Student: A tryptophan sits on a helix of this target, a glycosyltransferase family 2 protein from Traorella, among phenylalanines and other greasy side chains. I have the sequence, possibly just one domain, and a 77-residue minibinder for that site.

Target: MNPLVSIIVPIYNVEKYLKNSLLSIKNQTYTHFEAICINDGSKDHSEKIFYETVGNDLRFKLYTKKNGGISKVRNLGLALAQGELISFVDSDDTIHMNYLEELVKGIVEYDCDISICGHNMNYTHITMPVHFPKTALIKQKTALSFLMSDMIIMNYSWGKCYKKEVWNNIRFPEDKIYEDIKTICRTFMNSSRFYVSNKLLYNYNIHQGSISQQKSAQQNYKLKCAYRYQMAIAANKYPSLKIFGYWNLIKADVIHLFDIISSKR

Starting binder: MEKKRRRRRRKREYTSLLLIALRSMLENGTGTRTEVEYIFFYLLIFIFGDDDELIEFARNFPMFRRLIAAGRRARRR

A model of the two together, with the target as the first chain:
């Protein structure tokens, strides 16, 4: 089996990072992909860098649209996707050369609906790996338990490869924050078998232009609203996961308190 | 029967140590946000978990051993 992978690449004002991101996709050992790159109305040199870096590679296509936000970009990418498999790569991140090969293996060789890898959280001075201690096959309830804990398997669209049908009738809502918490759980509900690789194949690059890590009270409120939405979806099928949802609400408040205490020093 | 009792006793010990570690971090302003997040994750698993896959994976995380050790150090105070 050699399925086509549609890689959705949102682009917005990423001139500093885009070249490395595109090269990491271009250099994949798994070559049967299309890169659906969507320029959300960038005002920097991102578009020029795209053509200079991968303009001669027929697997890469650039679509330019008026700025509309990350959810509209990802939804357009899903609509344009012709591949049997879907993956997302943010344009300020990079992927290991074996990223697609490993994730496709989980779907093709292990007959999974979603394939997941570990990731590195790259801060300016520190890299923090996030992964399972060993590669595993897990079932829907276990996968949802991790997702709802927002630990190890996190609510990001990236670091995952999905069968296209997993996205049937699923779109990102136009929420300004935490839209992925509301969306990824719905893809998990459409899936029964999960391949979780322990390999650190996605590099999440955190830089000064990124969203602040410290949550305001308003952002904490929105986080809890997203967790309640997620809980309602998962607990409808698995009532025992309701306690995971309530626990997550408590966790959000304790982390918020911890951040307040730490900032006063 | 015997294995079930040992597993339940071990879960209670781990839960106690994790709570002690959390209290120490909050009282002293020590530890990281990530460590607090992992404590909540492990407490969830050991208090409420009924999923053998989840419990097995939790015990294999290196962060678990570090947090248990932190709880033991804090308990000795």
């Amino acid at each position: 089996m050699n399925p086509l992978v549609s890689i959705i690449v949102p682009i917005y004002n990423v001139e500093k990072y885009l070249k490395n991101s595109l090269l990491s996709i271009k250099n994949q050992t798994y070559t049967h992909f299309e890169a659906i790159c969507i320029n959300d109305g960038s005002k920097d040199h991102s578009e020029k860098i795209f053509y200079e870096t991968v303009g001669n590679d027929l697997r890469f296509k650039l679509y330019t649209k008026k700025n509309g936000g990350i959810s509209k970009v990802r939804n357009l990418g899903l609509a344009l996707a012709q591949g049997e498999l879907i993956s997302f790569v943010d344009s300020d991140d990079t992927i290991h050369m074996n990223y697609l090969e490993e994730l496709v293996k989980g779907i093709v060789e292990y007959d999974c609906d979603i394939s997941i890898c570990g990731h590195n959280m790259n801060y300016t001075h520190i890299t923090m790996p996030v992964h399972f201690p060993k590669t595993a096959l897990i079932k829907q309830k276990t996968a949802l338990s991790f997702l709802m804990s927002d630990m190890i398997i996190m609510n990001y669209s990236w670091g995952k490869c999905y069968k296209k049908e997993v996205w049937n009738n699923i779109r990102f809502p136009e929420d300004k924050i935490y839209e992925d918490i509301k969306t990824i759980c719905r893809t998990f509900m459409n899936s029964s078998r999960f391949y979780v690789s322990n390999k650190l194949l996605y590099n999440y690059n955190i830089h000064q232009g990124s969203i602040s890590q410290q949550k305001s009270a308003q952002q904490n409120y929105k986080l809890k609203c997203a967790y309640r939405y997620q809980m309602a979806i998962a607990a409808n099928k698995y009532p025992s996961l309701k306690i995971f949802g309530y626990w997550n609400l408590i966790k959000a408040d304790v982390i918020h308190l911890f951040d307040i205490i730490s900032s006063k020093r | 029967m015997e294995k079930k009792r040992r597993r339940r006793r071990r879960k209670r010990e781990y839960t106690s140590l994790l709570l002690i570690a959390l209290r120490s971090m909050l009282e002293n302003g020590t530890g990281t946000r990530t460590e607090v997040e992992y404590i909540f994750f492990y407490l969830l698993i050991f208090i409420f978990g009924d999923d053998d896959e989840l419990i097995e994976f939790a015990r294999n995380f290196p962060m678990f051993r570090r947090l248990i050790a932190a709880g033991r150090r804090a308990r000795r105070r």

Tutor: That tryptophan is the target's W247, and the binder faces the site mainly with its second and third helices. Every structure and binding effect we discuss is computed, not measured. Each candidate is compared with the reference, the best design so far.

Student: The binder's R5, in helix 1, and R65, in helix 4, have no steady target contact. Is R5E/R65Q a stronger or weaker binder than the reference?

Tutor: Neither; it is predicted to be about on par. The new residues also stay clear of the target, which probably explains why their charge matters little.

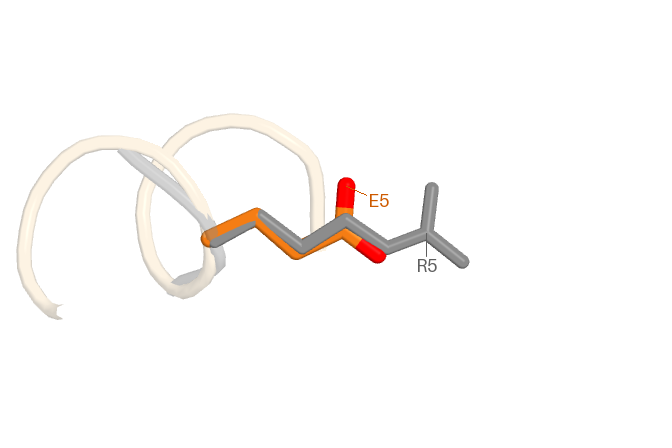
R5E, with the old binder laid onto the new pose and no target residue near enough to draw; close-ups show old side chains in gray, new ones in orange and target residues in blue. Here and below, any dashes link polar atoms that lie close in one sampled model; the description keeps to bonds found in a majority of the models.

Student: The binder's loop residue G31 grazes the target's F258, while F41 in helix 2 rests against F146, S149 and M151. Is G31K/F41L a gain or a loss?

Tutor: A predicted loss, with no reliable pose to inspect. Leucine may underfill the aromatic ring's place, or the loop may need glycine's flexibility. The pair leaves that open.

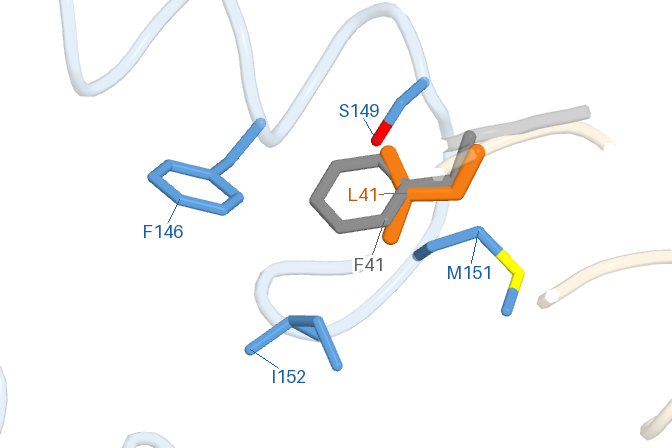
F41L beside the target's F146, S149, M151 and I152.

Student: In helix 2, E37 lies against the target's M151 and I255. F40 packs with W247, K251 and V254 and has a backbone hydrogen bond with W247. How does E37P/F40I look?

Tutor: Poor; predicted binding deteriorates and the pose is uncertain. Proline could distort the helix here, and isoleucine lacks a flat ring to lay against tryptophan. Either could be responsible.

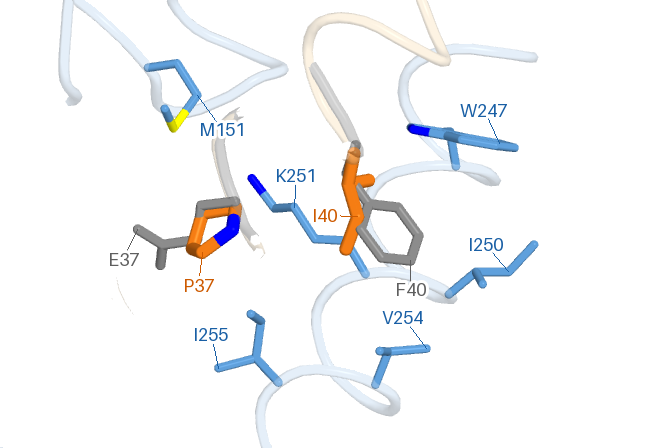
E37P/F40I laid onto the earlier pose, near the target's M151, W247, K251, V254 and I255.

Student: L44, also in helix 2, touches the target's F244 and W247. Would L44D count as affinity maturation?

Tutor: No, computed affinity stays flat. D44 still touches F244, hydrogen-bonds to S149 and W247, and forms a salt bridge with K251, while the binder's R33, V36 and E37 lose I255. The polar partners plausibly offset the cost of putting a charge among aromatic rings. The reference is still the starting design.

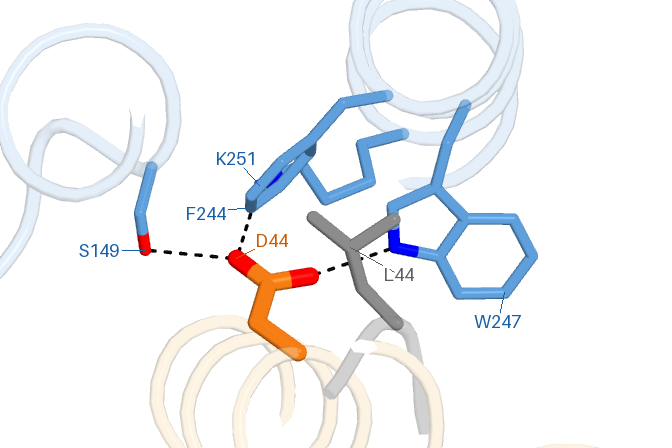
L44D among the target's S149, F244, W247 and K251.

Student: I45 in helix 2 has no steady contact, and F57 in helix 3 meets the target's F132, A136 and F146. Is I45V/F57L stronger or weaker?

Tutor: Much stronger in the prediction, so it becomes the reference. V45 reaches F244, and L57 keeps only F132. The binder's F41 also gains F244, D50 hydrogen-bonds to S240, and E53 meets I138, although V36 loses its packing and F40 its hydrogen bond. Smaller side chains may let the helices settle differently, but neither mutation can take the credit alone.

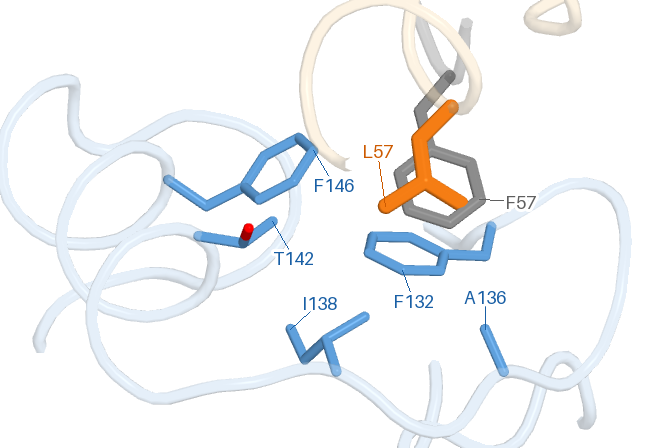
F57L with the target's F132, A136, I138, T142 and F146.

Student: In this reference, T34 in helix 2 has no lasting target contact. Is T34R a gain or a loss?

Tutor: Seemingly a loss, going by the model. R34 reaches the target's M128, and V36 and F40 recover their earlier contacts. But F41 and V45 lose F244, and D50 loses S240. The long arginine may favor one end of the interface at the other's expense.

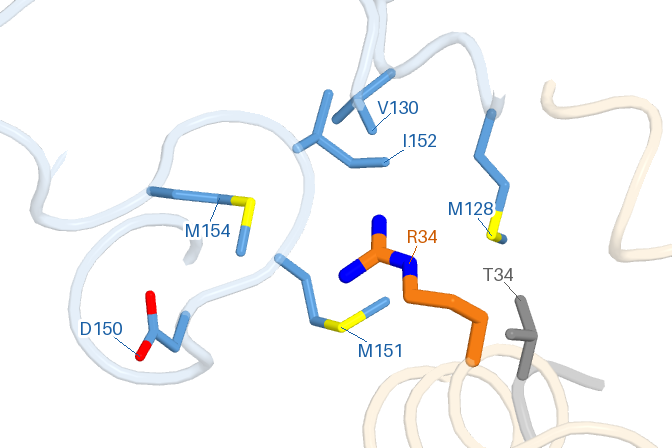
T34R near the target's M128, V130, D150, M151 and I152.

Student: R33 in helix 2 leans on the target's I255, and N60 in helix 3 just brushes P133. How does R33H/N60Y look?

Tutor: Very poor; predicted binding falls sharply, with no dependable pose. Histidine lacks arginine's reach and steady positive charge, and tyrosine might crowd the target's loop, but both explanations are guesses.

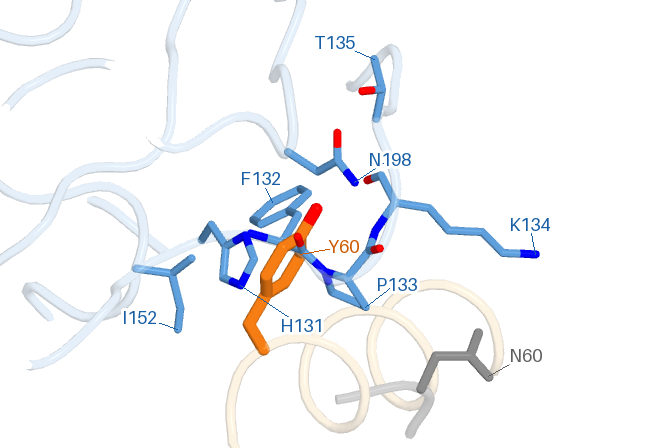
N60Y laid onto the earlier pose, near the target's F132, P133 and K134.

Student: In the loop between helices 2 and 3, D50 forms a salt bridge with the target's K141 and a hydrogen bond with S240. D51 hydrogen-bonds to T142. Would D50Y/D51W mature affinity?

Tutor: No, it is expected to erode affinity badly, and the binder cannot be placed with confidence. Bulky aromatics cannot reproduce that salt bridge and probably fit poorly where small carboxylates meet polar partners.

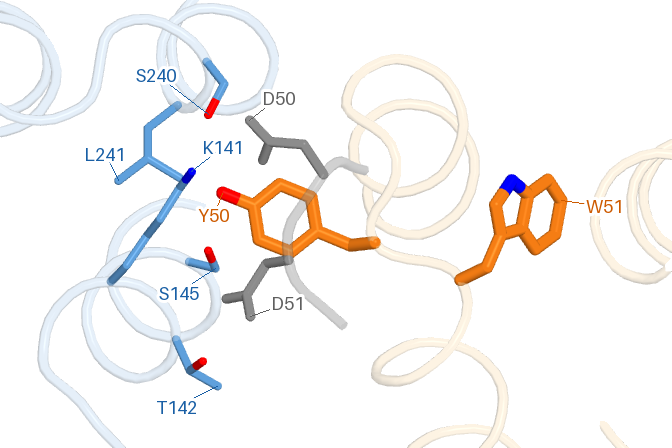
D50Y/D51W laid onto the earlier pose, near the target's K141, T142, S145 and S240.

Student: L57 in helix 3 sits against the target's F132. Is L57P stronger or weaker?

Tutor: Weaker, as modelled. The pose shifts, and P57 touches P133 instead. The binder's L26 picks up V254 and F258, but F41 and V45 lose F244 and D50 loses its salt bridge. Proline probably disturbs helix 3 and falls short of a patch that both leucine and phenylalanine reach.

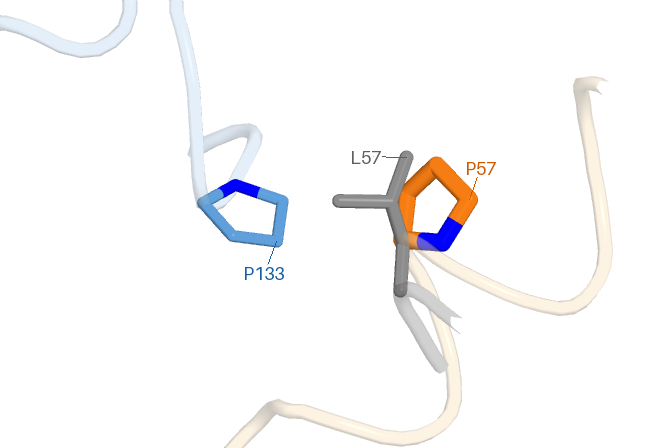
L57P by the target's P133, with the old binder laid onto the new pose.

Student: Y38 in helix 2 covers the target's M151 and I152. Is Y38K a gain or a loss?

Tutor: A large predicted loss, and this time from a single mutation. K38 keeps M151 but loses I152. A broad ring likely shields this nonpolar loop better than a thin chain with a charged tip.

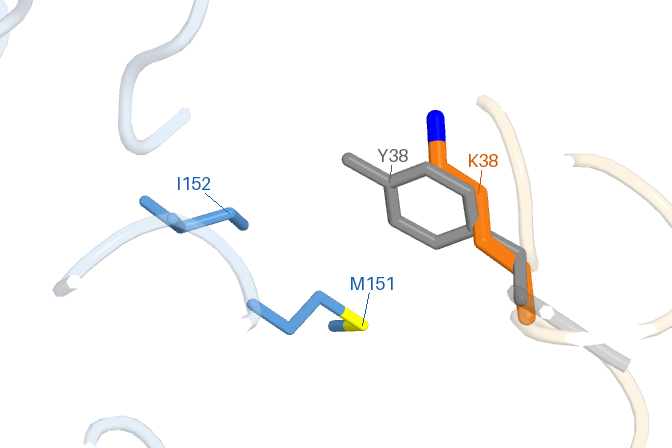
Y38K against the target's M151 and I152.

Student: P62, at the start of helix 4, has only glancing contact with the target's P133. How does P62L look?

Tutor: Very poor; computed binding drops steeply and no trustworthy pose emerges. So slight a contact does not explain that. Proline's rigidity may shape the turn that holds the binder's neighboring F61 against the target.

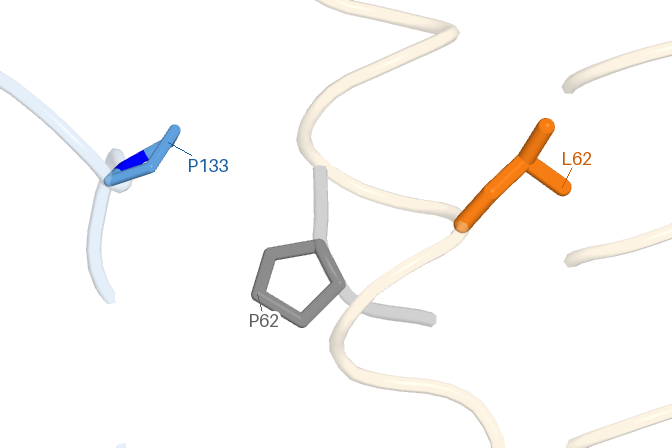
P62L laid onto the earlier pose, beside the target's P133.

Student: F41 now contacts the target's F146, S149, M151 and F244. E53 in helix 3 packs with I138 and T142 and hydrogen-bonds to T142 and the backbone of K139. Would F41L/E53D mature affinity?

Tutor: No, predicted affinity erodes severely, and the pose is unresolved. Aspartate keeps the charge but may be too short for those hydrogen bonds. Both candidates carrying F41L fare worse, which suggests the ring matters, though each includes another mutation.

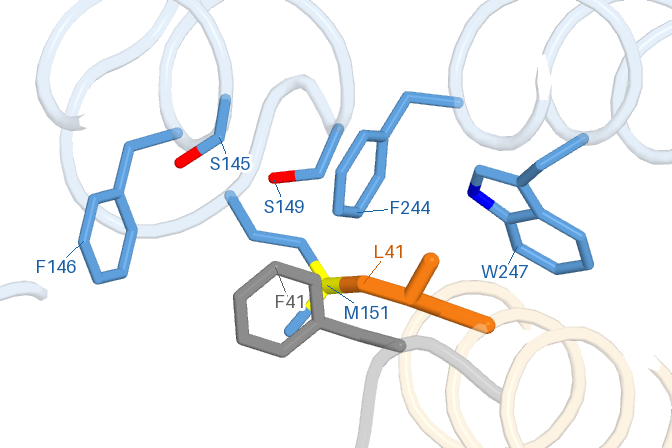
F41L among the target's F146, S149, M151, F244 and W247.

Student: I47 in helix 2 has no steady target contact, and N60 still only skims the target's P133. Is I47A/N60E stronger or weaker?

Tutor: Stronger by prediction, and both mutations join the reference. A47 stays off the target, while E60 packs against P133 and K134 and forms a salt bridge with K134. L57 gains F146, though E53 loses its packing on T142 and L54 loses S145. The new charge pair is an attractive explanation, but a contribution from I47A cannot be excluded.

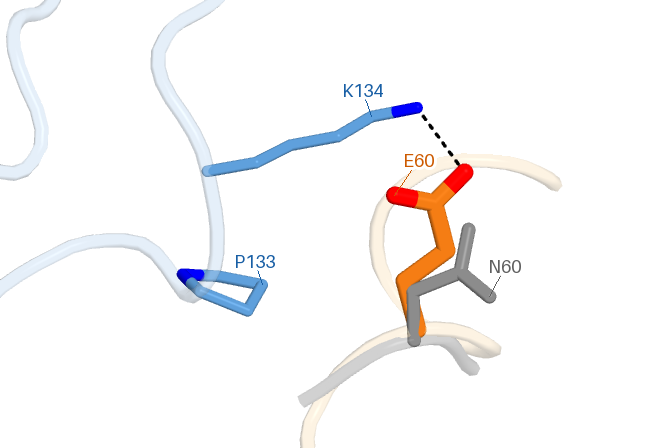
N60E next to the target's P133 and K134.

Student: S24 in helix 1 makes no regular contact with the target. Is S24D a gain or a loss?

Tutor: Seemingly a wash in the model. D24 finds no partner either, so the added charge presumably has little to act on. We keep serine.

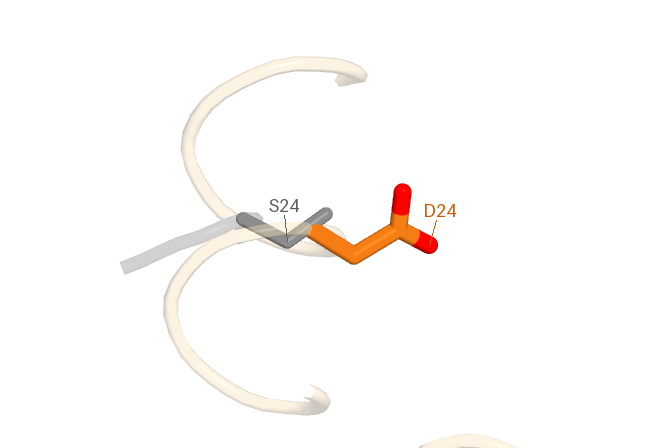
S24D, with no target residue near enough to draw.

Student: T15 and N28, in the same helix, also lack steady contacts. How does T15S/N28T look?

Tutor: Unremarkable, with predicted binding about unchanged. These are mild polar swaps, and neither new residue engages the target. The reference stands.

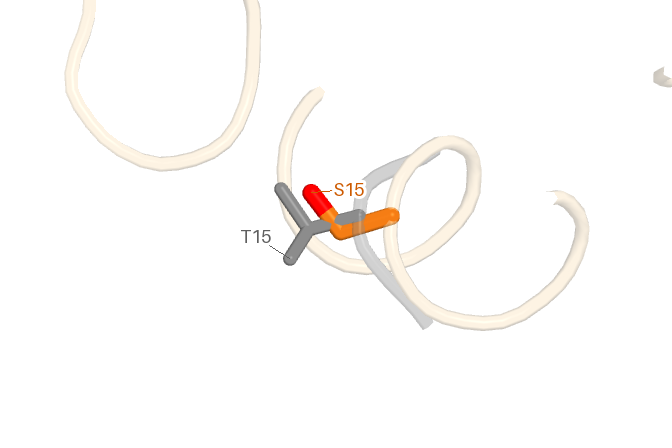
T15S, with no target residue close enough to show.

Student: R33 rests on the target's I255, and F61, in the loop after helix 3, nestles among F132, P133, F146 and I152. Would R33L/F61L mature affinity?

Tutor: No, it erodes modelled affinity. L33 hardly reaches I255, and L61 keeps F132 and I152 but loses P133 and F146. The binder's Y38 also loses I152, L57 loses F132, and E60 no longer packs on K134. The smaller residue at 61 may loosen this whole cluster, though R33L could share the blame.

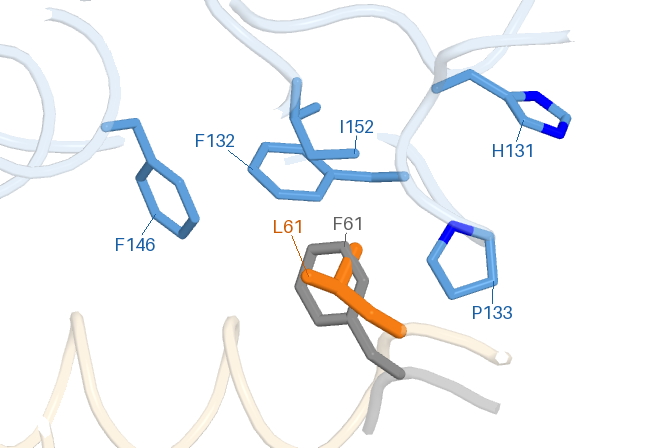
F61L with the target's H131, F132, P133, F146 and I152.

Student: L44 in helix 2 currently touches the target's I243, F244 and W247. Is L44P stronger or weaker?

Tutor: Stronger, the prediction says, and it becomes the reference. P44 keeps F244 and W247, while R33 gains packing on D259, V36 on I255, and L43 on W247. Proline usually strains a helix, but here a compact ring or small bend may help its neighbors seat. Since aspartate is also tolerated, leucine's bulk seems dispensable at this position.

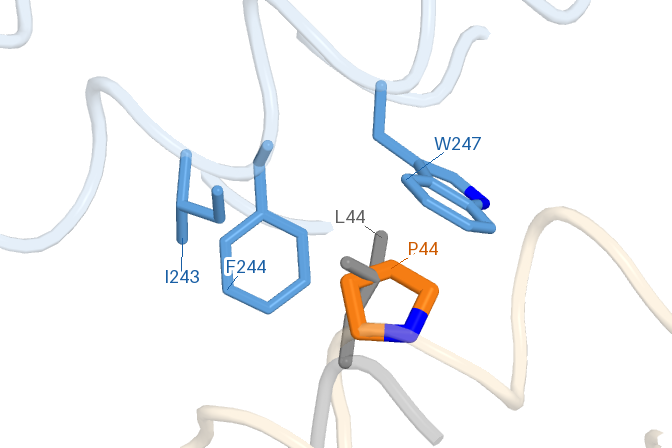
L44P beside the target's I243, F244 and W247.

Student: Which design is best overall?

Tutor: The one carrying L44P/I45V/I47A/F57L/N60E. It is predicted to bind far better than the start, with a confidently modelled interface.

Final binder: MEKKRRRRRRKREYTSLLLIALRSMLENGTGTRTEVEYIFFYLPVFAFGDDDELIELAREFPMFRRLIAAGRRARRR

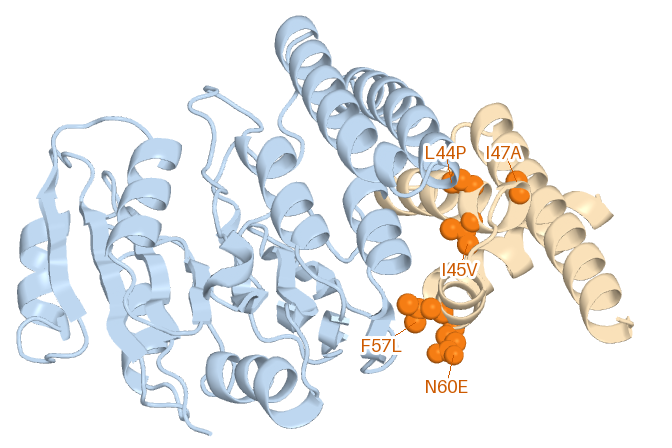
The final complex, with the target in pale blue, the binder in pale orange and side chains that differ from the start as orange spheres.

Student: So what does this target want from a binder?

Tutor: The predictions favor a nonpolar core with well-placed charges around it. Aromatic binder residues carry the core: Y38 on the target's M151 and I152, F40 on W247, F41 on F146 and M151, and F61 on F132 and its neighbors. The evidence is cleanest for Y38, since the others change only in pairs. Smaller nonpolar residues fit between them, with P44 and V45 at F244 and L57 at F132 and F146.

At the rim, they favor the binder's acidic D50 near the target's K141, D51 and E53 near T142, and E60 near K134, with R33 facing D259. Keep P62 despite its minimal contact. Avoid shrinking the core aromatics, putting bulky rings at 50 and 51, or placing arginine at 34, lysine at 38 or proline at 57. Proline needs judging site by site, and the mutations tried in helix 1, away from the target, offer little predicted benefit.